# Minibinder mutations against a GIY-YIG nuclease family protein

The target is a GIY-YIG nuclease family protein from Alphaproteobacteria.

Target sequence: MRTYFVYILASQPHGTLYVGVTNDLLSRVEAHRNGEGSKFTSRYNVGLLVHYELFTDIEQAIQREKSLKRYRRDWKINLIERENPNWQDLYPKLRALPGNASDAPGAGLGPRDKPEDDNG

Starting minibinder sequence: NKPKAAEEEEDEELDPEEREIYREYSRAELRRMRRRGHSRRAVRRVRREFREAKTRKEAHAVFDKYWGLPND

A model of the two together, with the target as the first chain:
Amino acid sequence: MRTYFVYILASQPHGTLYVGVTNDLLSRVEAHRNGEGSKFTSRYNVGLLVHYELFTDIEQAIQREKSLKRYRRDWKINLIERENPNWQDLYPKLRALPGNASDAPGAGLGPRDKPEDDNG
Amino acid sequence: NKPKAAEEEEDEELDPEEREIYREYSRAELRRMRRRGHSRRAVRRVRREFREAKTRKEAHAVFDKYWGLPND
Repeated sequence: MRTYFVYILASQPHGTLYVGVTNDLLSRVEAHRNGEGSKFTSRYNVGLLVHYELFTDIEQAIQREKSLKRYRRDWKINLIERENPNWQDLYPKLRALPGNASDAPGAGLGPRDKPEDDNG
Repeated sequence: NKPKAAEEEEDEELDPEEREIYREYSRAELRRMRRRGHSRRAVRRVRREFREAKTRKEAHAVFDKYWGLPND
């Protein structure tokens, strides 16, 4: 099953915002943080992951991305603060989730361990 | 106060990874058009318009024109 993410990056709390869509949130956010995501995010140092939404239907993901890009700035801020009032960077926490972690602390412990790919 | 939203760089080309997502969406919609009885000529025209859309704004315009994505 394919999954898609619509996400918001920030340069800092209440800073410059960028809305994007991807099927690989970790890889995409990492690219933005390394200056390899887009000219806009590189130019304005936009790399804090402050909000994301998961979809399994690509039409809904594209619709959401388009809608969020048209949001007024204060609506985007309200959306972020609903679940992330302190504008925490969600990337380290997302990277540490089971299935994404490598040798990080907490690997192998959590609600879900590895993907079910042990058919061997 | 003018935030640095993506629309300030709306003519910026889609990067390859975003374009692949948009291409996946367009392929699904083009297949749906054929299943709904649209001619191969009509589908080919829409595919060409999407291929020629280089920026996010242009791609969204194609989506609106042919597949009616609602705006919110």

All structures and binding effects here are computed, not measured.

1. With Y22V, Y25M and E29D, the candidate is predicted to bind far worse than its parent, the best design so far (here the starting one). In the parent's helix 2, Y22 hydrogen-bonds to target E65, both tyrosines lie against target I62, and E29 sits near the like-charged target E59. The candidate cannot be placed reliably on the target. Losing both rings is a plausible cause, but the mutations are not tested separately here.

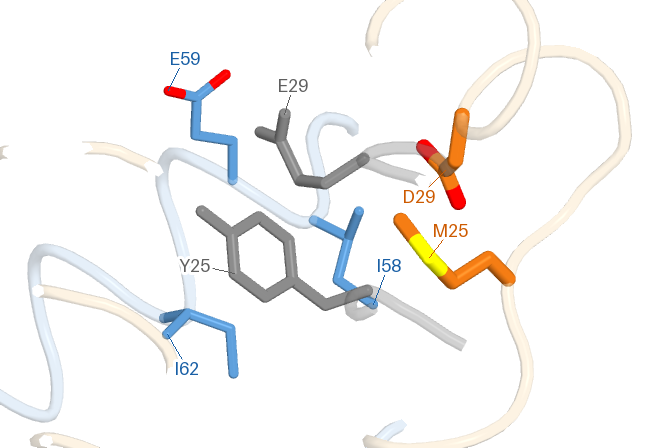
Y25M and E29D laid onto the parent's pose near target I58, E59 and I62, with old side chains gray, new ones orange and target residues blue. Each close-up shows one of several predicted models, with close polar atoms joined by dashes; the text goes by what most predictions agree on, which may be fewer bonds.

2. Judged against the parent, the P3K, F50Y and R56G candidate has a looser predicted hold. Binder positions 3 and 50 make no lasting contact before or after. R56, in helix 4, hydrogen-bonds to target Y18, forms a salt bridge with target E65 and rests against target K69. Glycine does none of this and tends to destabilize helices, making R56G the likeliest, though unproven, cause.

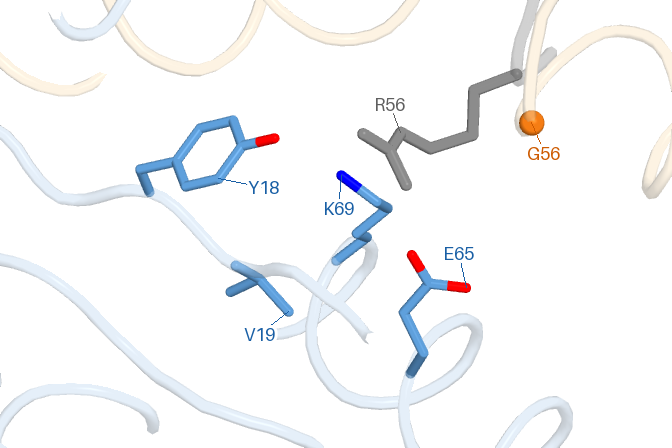
R56G with target Y18, V19, E65 and K69.

3. As for E29P, the binder ends up binding far worse in the prediction. The mutation removes an acid near target E59, but no dependable bound arrangement emerges. Proline lacks the backbone NH that a helix needs, so it probably distorts helix 2, which carries binder Y22 and Y25.

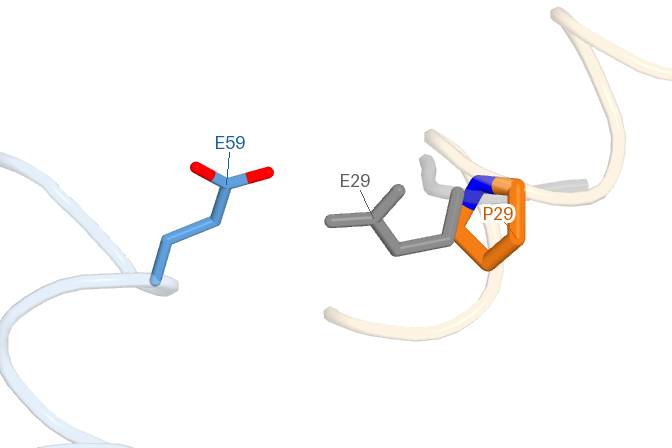
E29P beside target E59.

4. In the A5L and Y22A candidate, the computed hold is much weaker. In the parent, A5 in helix 1 only grazes target F40, whereas Y22 covers target I62 and hydrogen-bonds to target E65. Alanine can do neither job, and the candidate's placement is uncertain. Together with candidate 1, this suggests that Y22 is an anchor, although neither changes it alone.

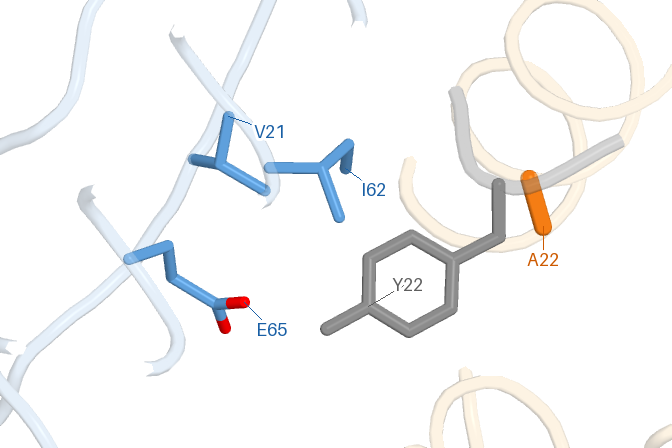
Y22A with target V21, I62 and E65.

5. The A6E candidate is expected to associate with the target more readily than the parent. A6, in helix 1, has no stable contact. Glutamate forms salt bridges with target R73 and K76, lies against target L17 and hydrogen-bonds to its backbone. A longer, acidic side chain appears to suit this basic patch. A6E is carried forward.

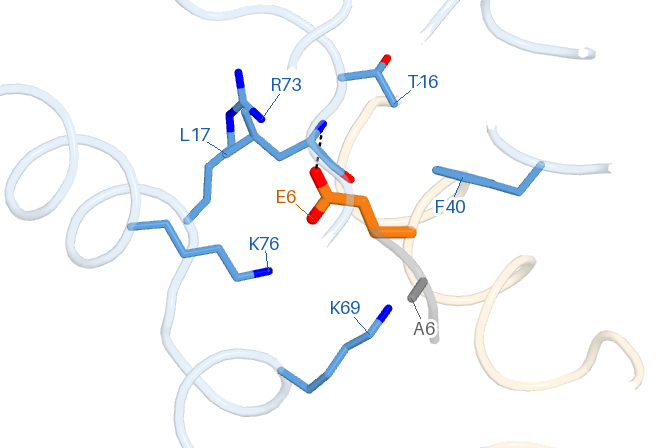
A6E with target L17, R73 and K76.

6. H60L, compared with the parent, is predicted to bind about equally well. In helix 4, leucine keeps histidine's contact with target K66 but cannot hydrogen-bond to target E65. A new hydrogen bond from the binder's L69 backbone to target K66 may compensate. The parent keeps H60.

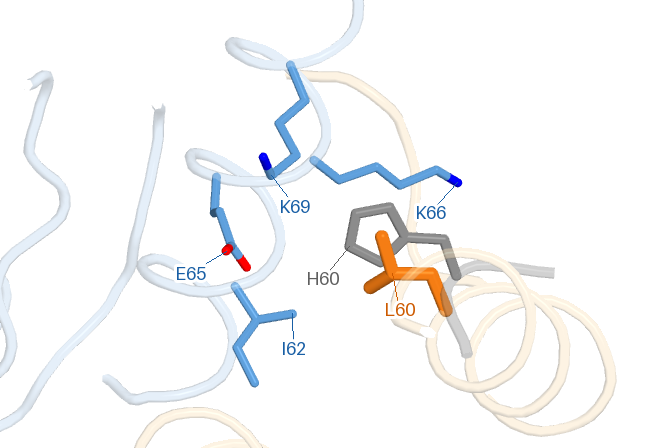
H60L with target I62, E65, K66 and K69.

7. If E10Y, E29R and R56H go in together, the parent is predicted to be outperformed. E10 in helix 1 only brushes target K69, while tyrosine lies along target K69 and R70. E29R turns a likely repulsion from target E59 into a salt bridge. H56 gives up arginine's bonds to target Y18 and E65 but still touches target K69, without the like-charge pairing. Meanwhile, binder E9 takes over target K76 from binder E6 and gains a hydrogen bond to the target V19 backbone. The contributions cannot be separated, and all three mutations are kept.

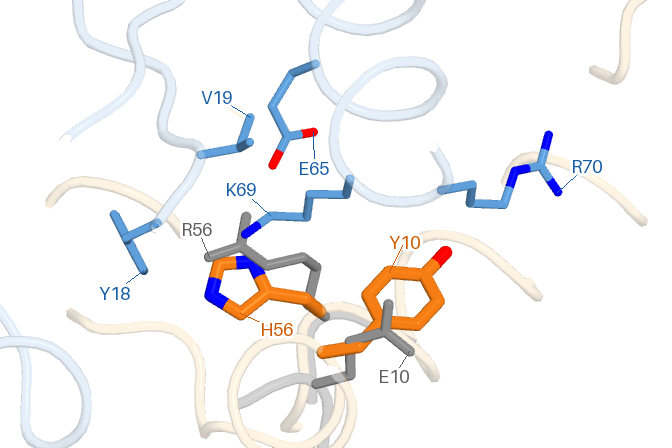
R56H and E10Y with target Y18, E65, K69 and R70.

8. Against the parent, the E12S candidate's modelled hold is firmer. E12, in the loop after helix 1, rests on target F40 and pairs with target R43, whereas serine only skims target Y18 and F40. Binder E9 also loses its salt bridge to target K76. The contacts do not explain the gain. E12S joins the parent.

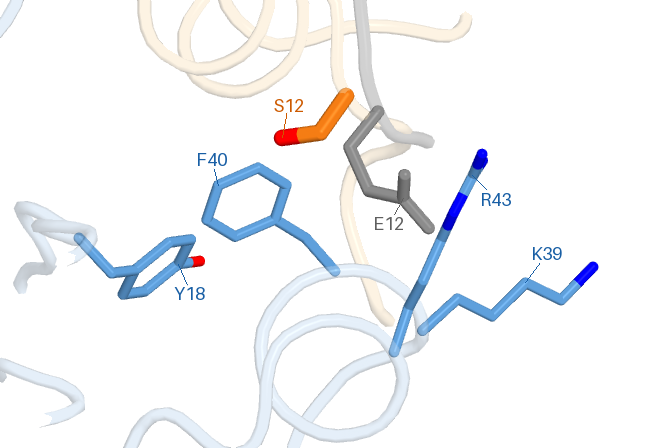
E12S with target Y18, K39, F40 and R43.

9. With Y10D, D15S and I21T, predicted binding ends up far worse. Aspartate loses most of Y10's packing on target K69 and R70. In the loop, S15 reduces a salt bridge with target R28 to a hydrogen bond. In helix 2, the smaller, more polar T21 keeps target V21 and T22 but loses target N23. Any of these losses could contribute.

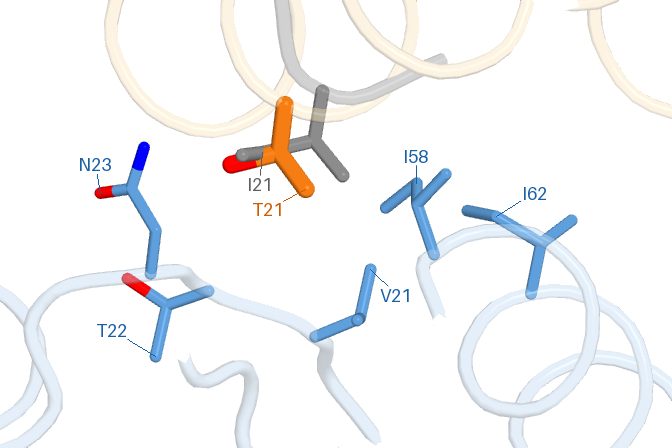
I21T with target V21, T22 and N23.

10. In the K2P candidate, the predicted hold is essentially unchanged. Proline removes a positive charge near target R73 and makes only glancing contact with target H14, G15 and R73. This N-terminal loop position seems to contribute little with either residue, and K2 stays.

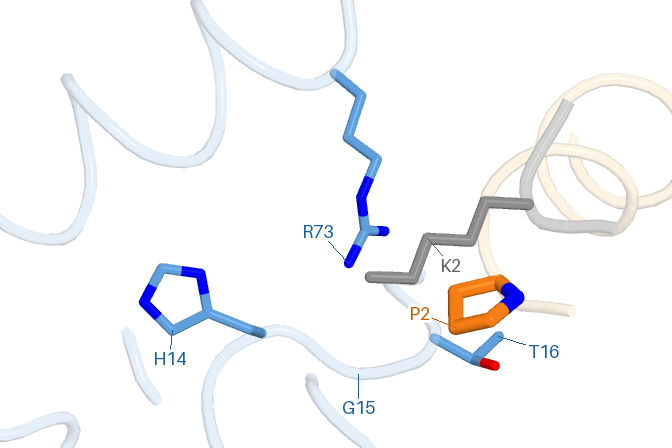
K2P with target H14, G15, T16 and R73.

11. The E17W candidate is computed to associate about as readily as the parent. Early in helix 2, tryptophan gives up the salt bridge to target R28 and spreads over target S27 and R28. The broader packing may offset the lost charge pair. The mutation is not adopted.

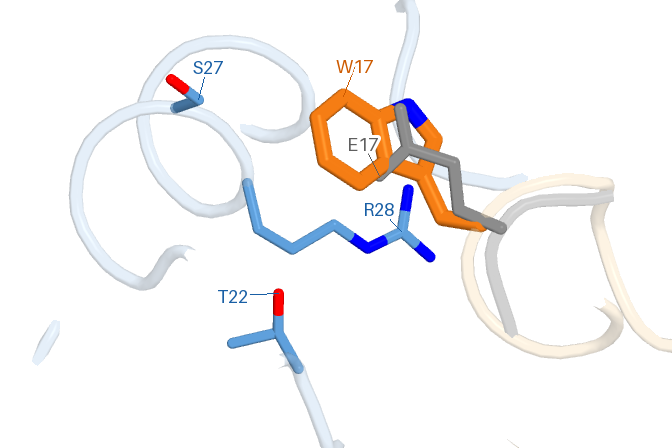
E17W with target T22, S27 and R28.

12. For E9L versus the parent, the prediction is worse binding. E9, in helix 1, sits against target Y18 and F40, hydrogen-bonds to the target V19 backbone and pairs with target K69. Leucine preserves the packing but neither polar interaction, which suggests that the carboxylate matters even beside these aromatic rings.

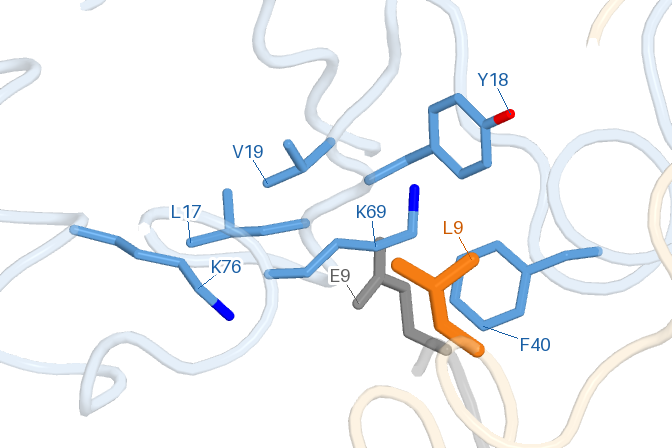
E9L with target Y18, V19, F40 and K69.

13. If E9A and E13N are made, the parent is expected to remain the better binder. Alanine, like leucine, touches target Y18 and F40 without bonding to target V19 or K69. In the loop, N13 loses glutamate's salt bridge to target K39. Binder E6 regains target K76, apparently too little to compensate. The result fits a need for E9, though E13N may share the cost.

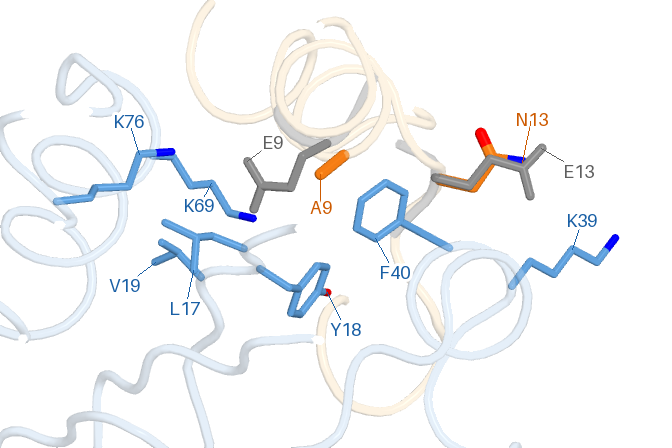
E9A and E13N with target Y18, V19, K39, F40 and K69.

14. Next to the parent, the Y25M candidate has a far looser predicted hold. Y25, in helix 2, lies across target I58, E59 and I62, while methionine reaches only the isoleucines. Hydrophobicity alone seems insufficient: this face of the target helix probably favors a broad, rigid ring over a flexible chain.

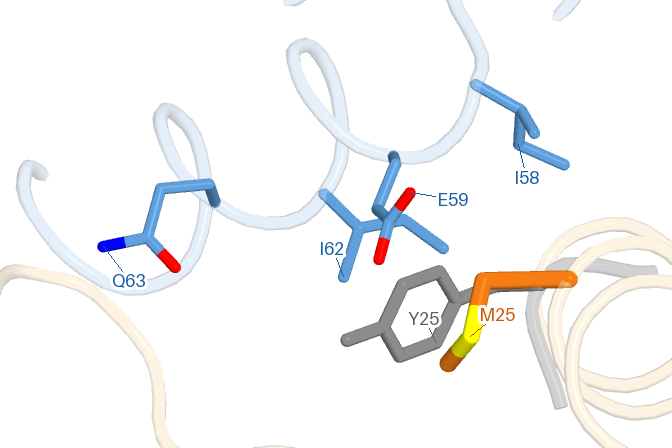
Y25M with target I58, E59, I62 and Q63.

15. As for E13W, modelled binding ends up far worse. The salt bridge to target K39 disappears, and tryptophan finds no steady partner. The binder shifts, bringing its Y10 onto target Y18 and V19 and pulling its E8 away from target F40 and R43. Candidate 13 loses the same K39 bridge at less cost, so the bulky ring and the shift probably add to the damage.

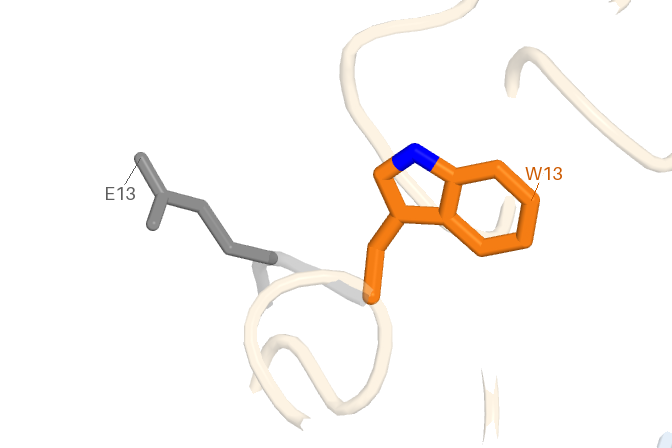
E13W, with the parent laid onto the candidate's pose and no target residue near enough to draw.

16. In the H60Y and W67F candidate, the predicted hold is stronger. Both positions are in helix 4. Y60 keeps the hydrogen bond to target E65 and the contact with target K66, and its larger ring also reaches target K69. Binder E9 regains its salt bridge to target K76. Position 67 has no consistent contact with either residue, so Y60 is the more visible explanation, but an indirect effect of F67 is possible. Both are carried forward.

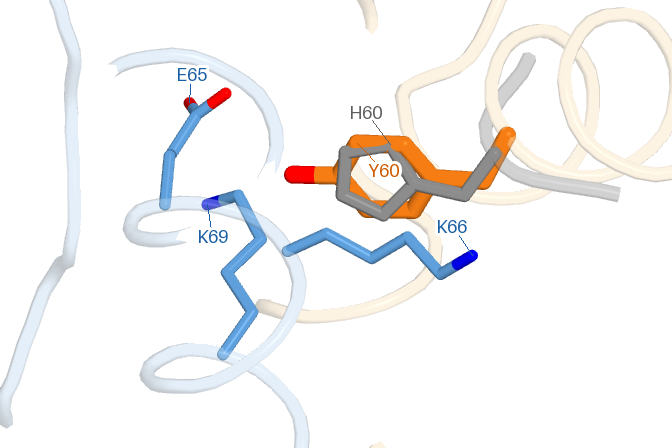
H60Y with target E65, K66 and K69.

17. The E8N and D72Q candidate is predicted to associate far less readily than the parent. E8, in helix 1, nestles against target F40 and Y44, hydrogen-bonds to the latter and pairs with target R43. The shorter, neutral asparagine merely grazes target F40, and binder A5 loses target Y44. At the C-terminus, Q72 adds only a faint contact with target R70. E8N is the likelier cause, though it is not isolated.

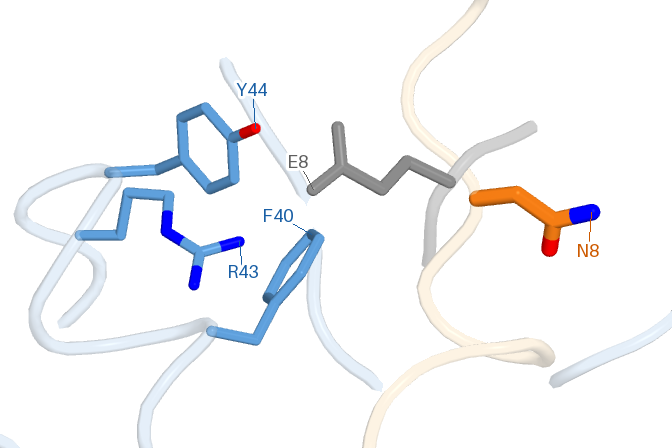
E8N with target F40, R43 and Y44.

18. For E17Y and H56F relative to the parent, computed binding is worse. Y17 trades the salt bridge with target R28 for packing and for hydrogen bonds to target T22 and N23. F56 touches target K69, as histidine does. Binder I21 and Y22 both lose target V21, so the new contacts may come at the expense of how helix 2 sits. Either mutation could be responsible, and neither is kept.

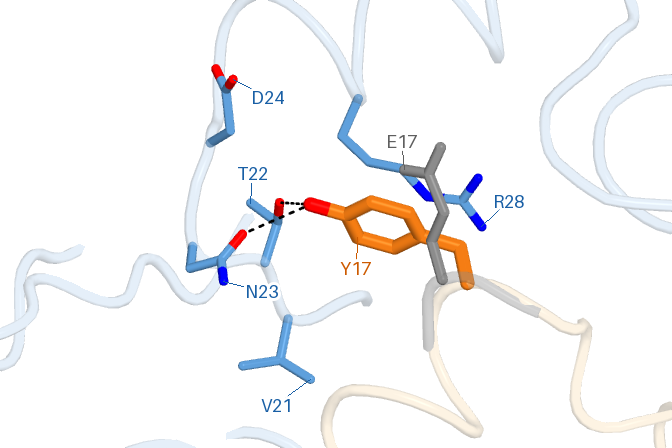
E17Y with target V21, T22, N23 and R28.

The best design overall is candidate 16, which carries A6E, E10Y, E12S, E29R, R56H, H60Y and W67F. It is predicted to bind far better than the starting design, with a confidently modelled interface.

Final sequence: NKPKAEEEEYDSELDPEEREIYREYSRARLRRMRRRGHSRRAVRRVRREFREAKTHKEAYAVFDKYFGLPND

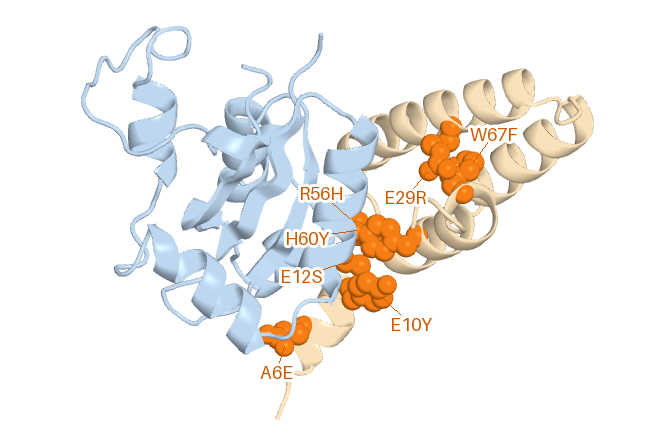
The final complex, with the target pale blue, the binder pale orange and side chains that differ from the start as orange spheres.

Against this target, the predictions favor glutamates along binder helix 1: E6 for target R73, E8 for target R43 and Y44, and E9 for target K69, K76 and the V19 backbone. In the following loop, they favor serine over glutamate at 12, with E13 and D15 retained opposite target K39 and R28.

On helix 2, they favor tyrosines at 22 and 25 around target I62, with the clearest evidence for Y25, and I21 against target V21. Binder Y10 and Y60 along the target's lysines, R29 facing target E59, and H56 beside target K69 all belong to predicted gains, though only in combination with other mutations.

Binder positions 2 and 17 each tolerate a very different side chain. The predictions argue against proline within helix 2, smaller replacements for its interface tyrosines, neutral residues at 8 or 9, tryptophan at 13 and, less certainly, glycine at 56.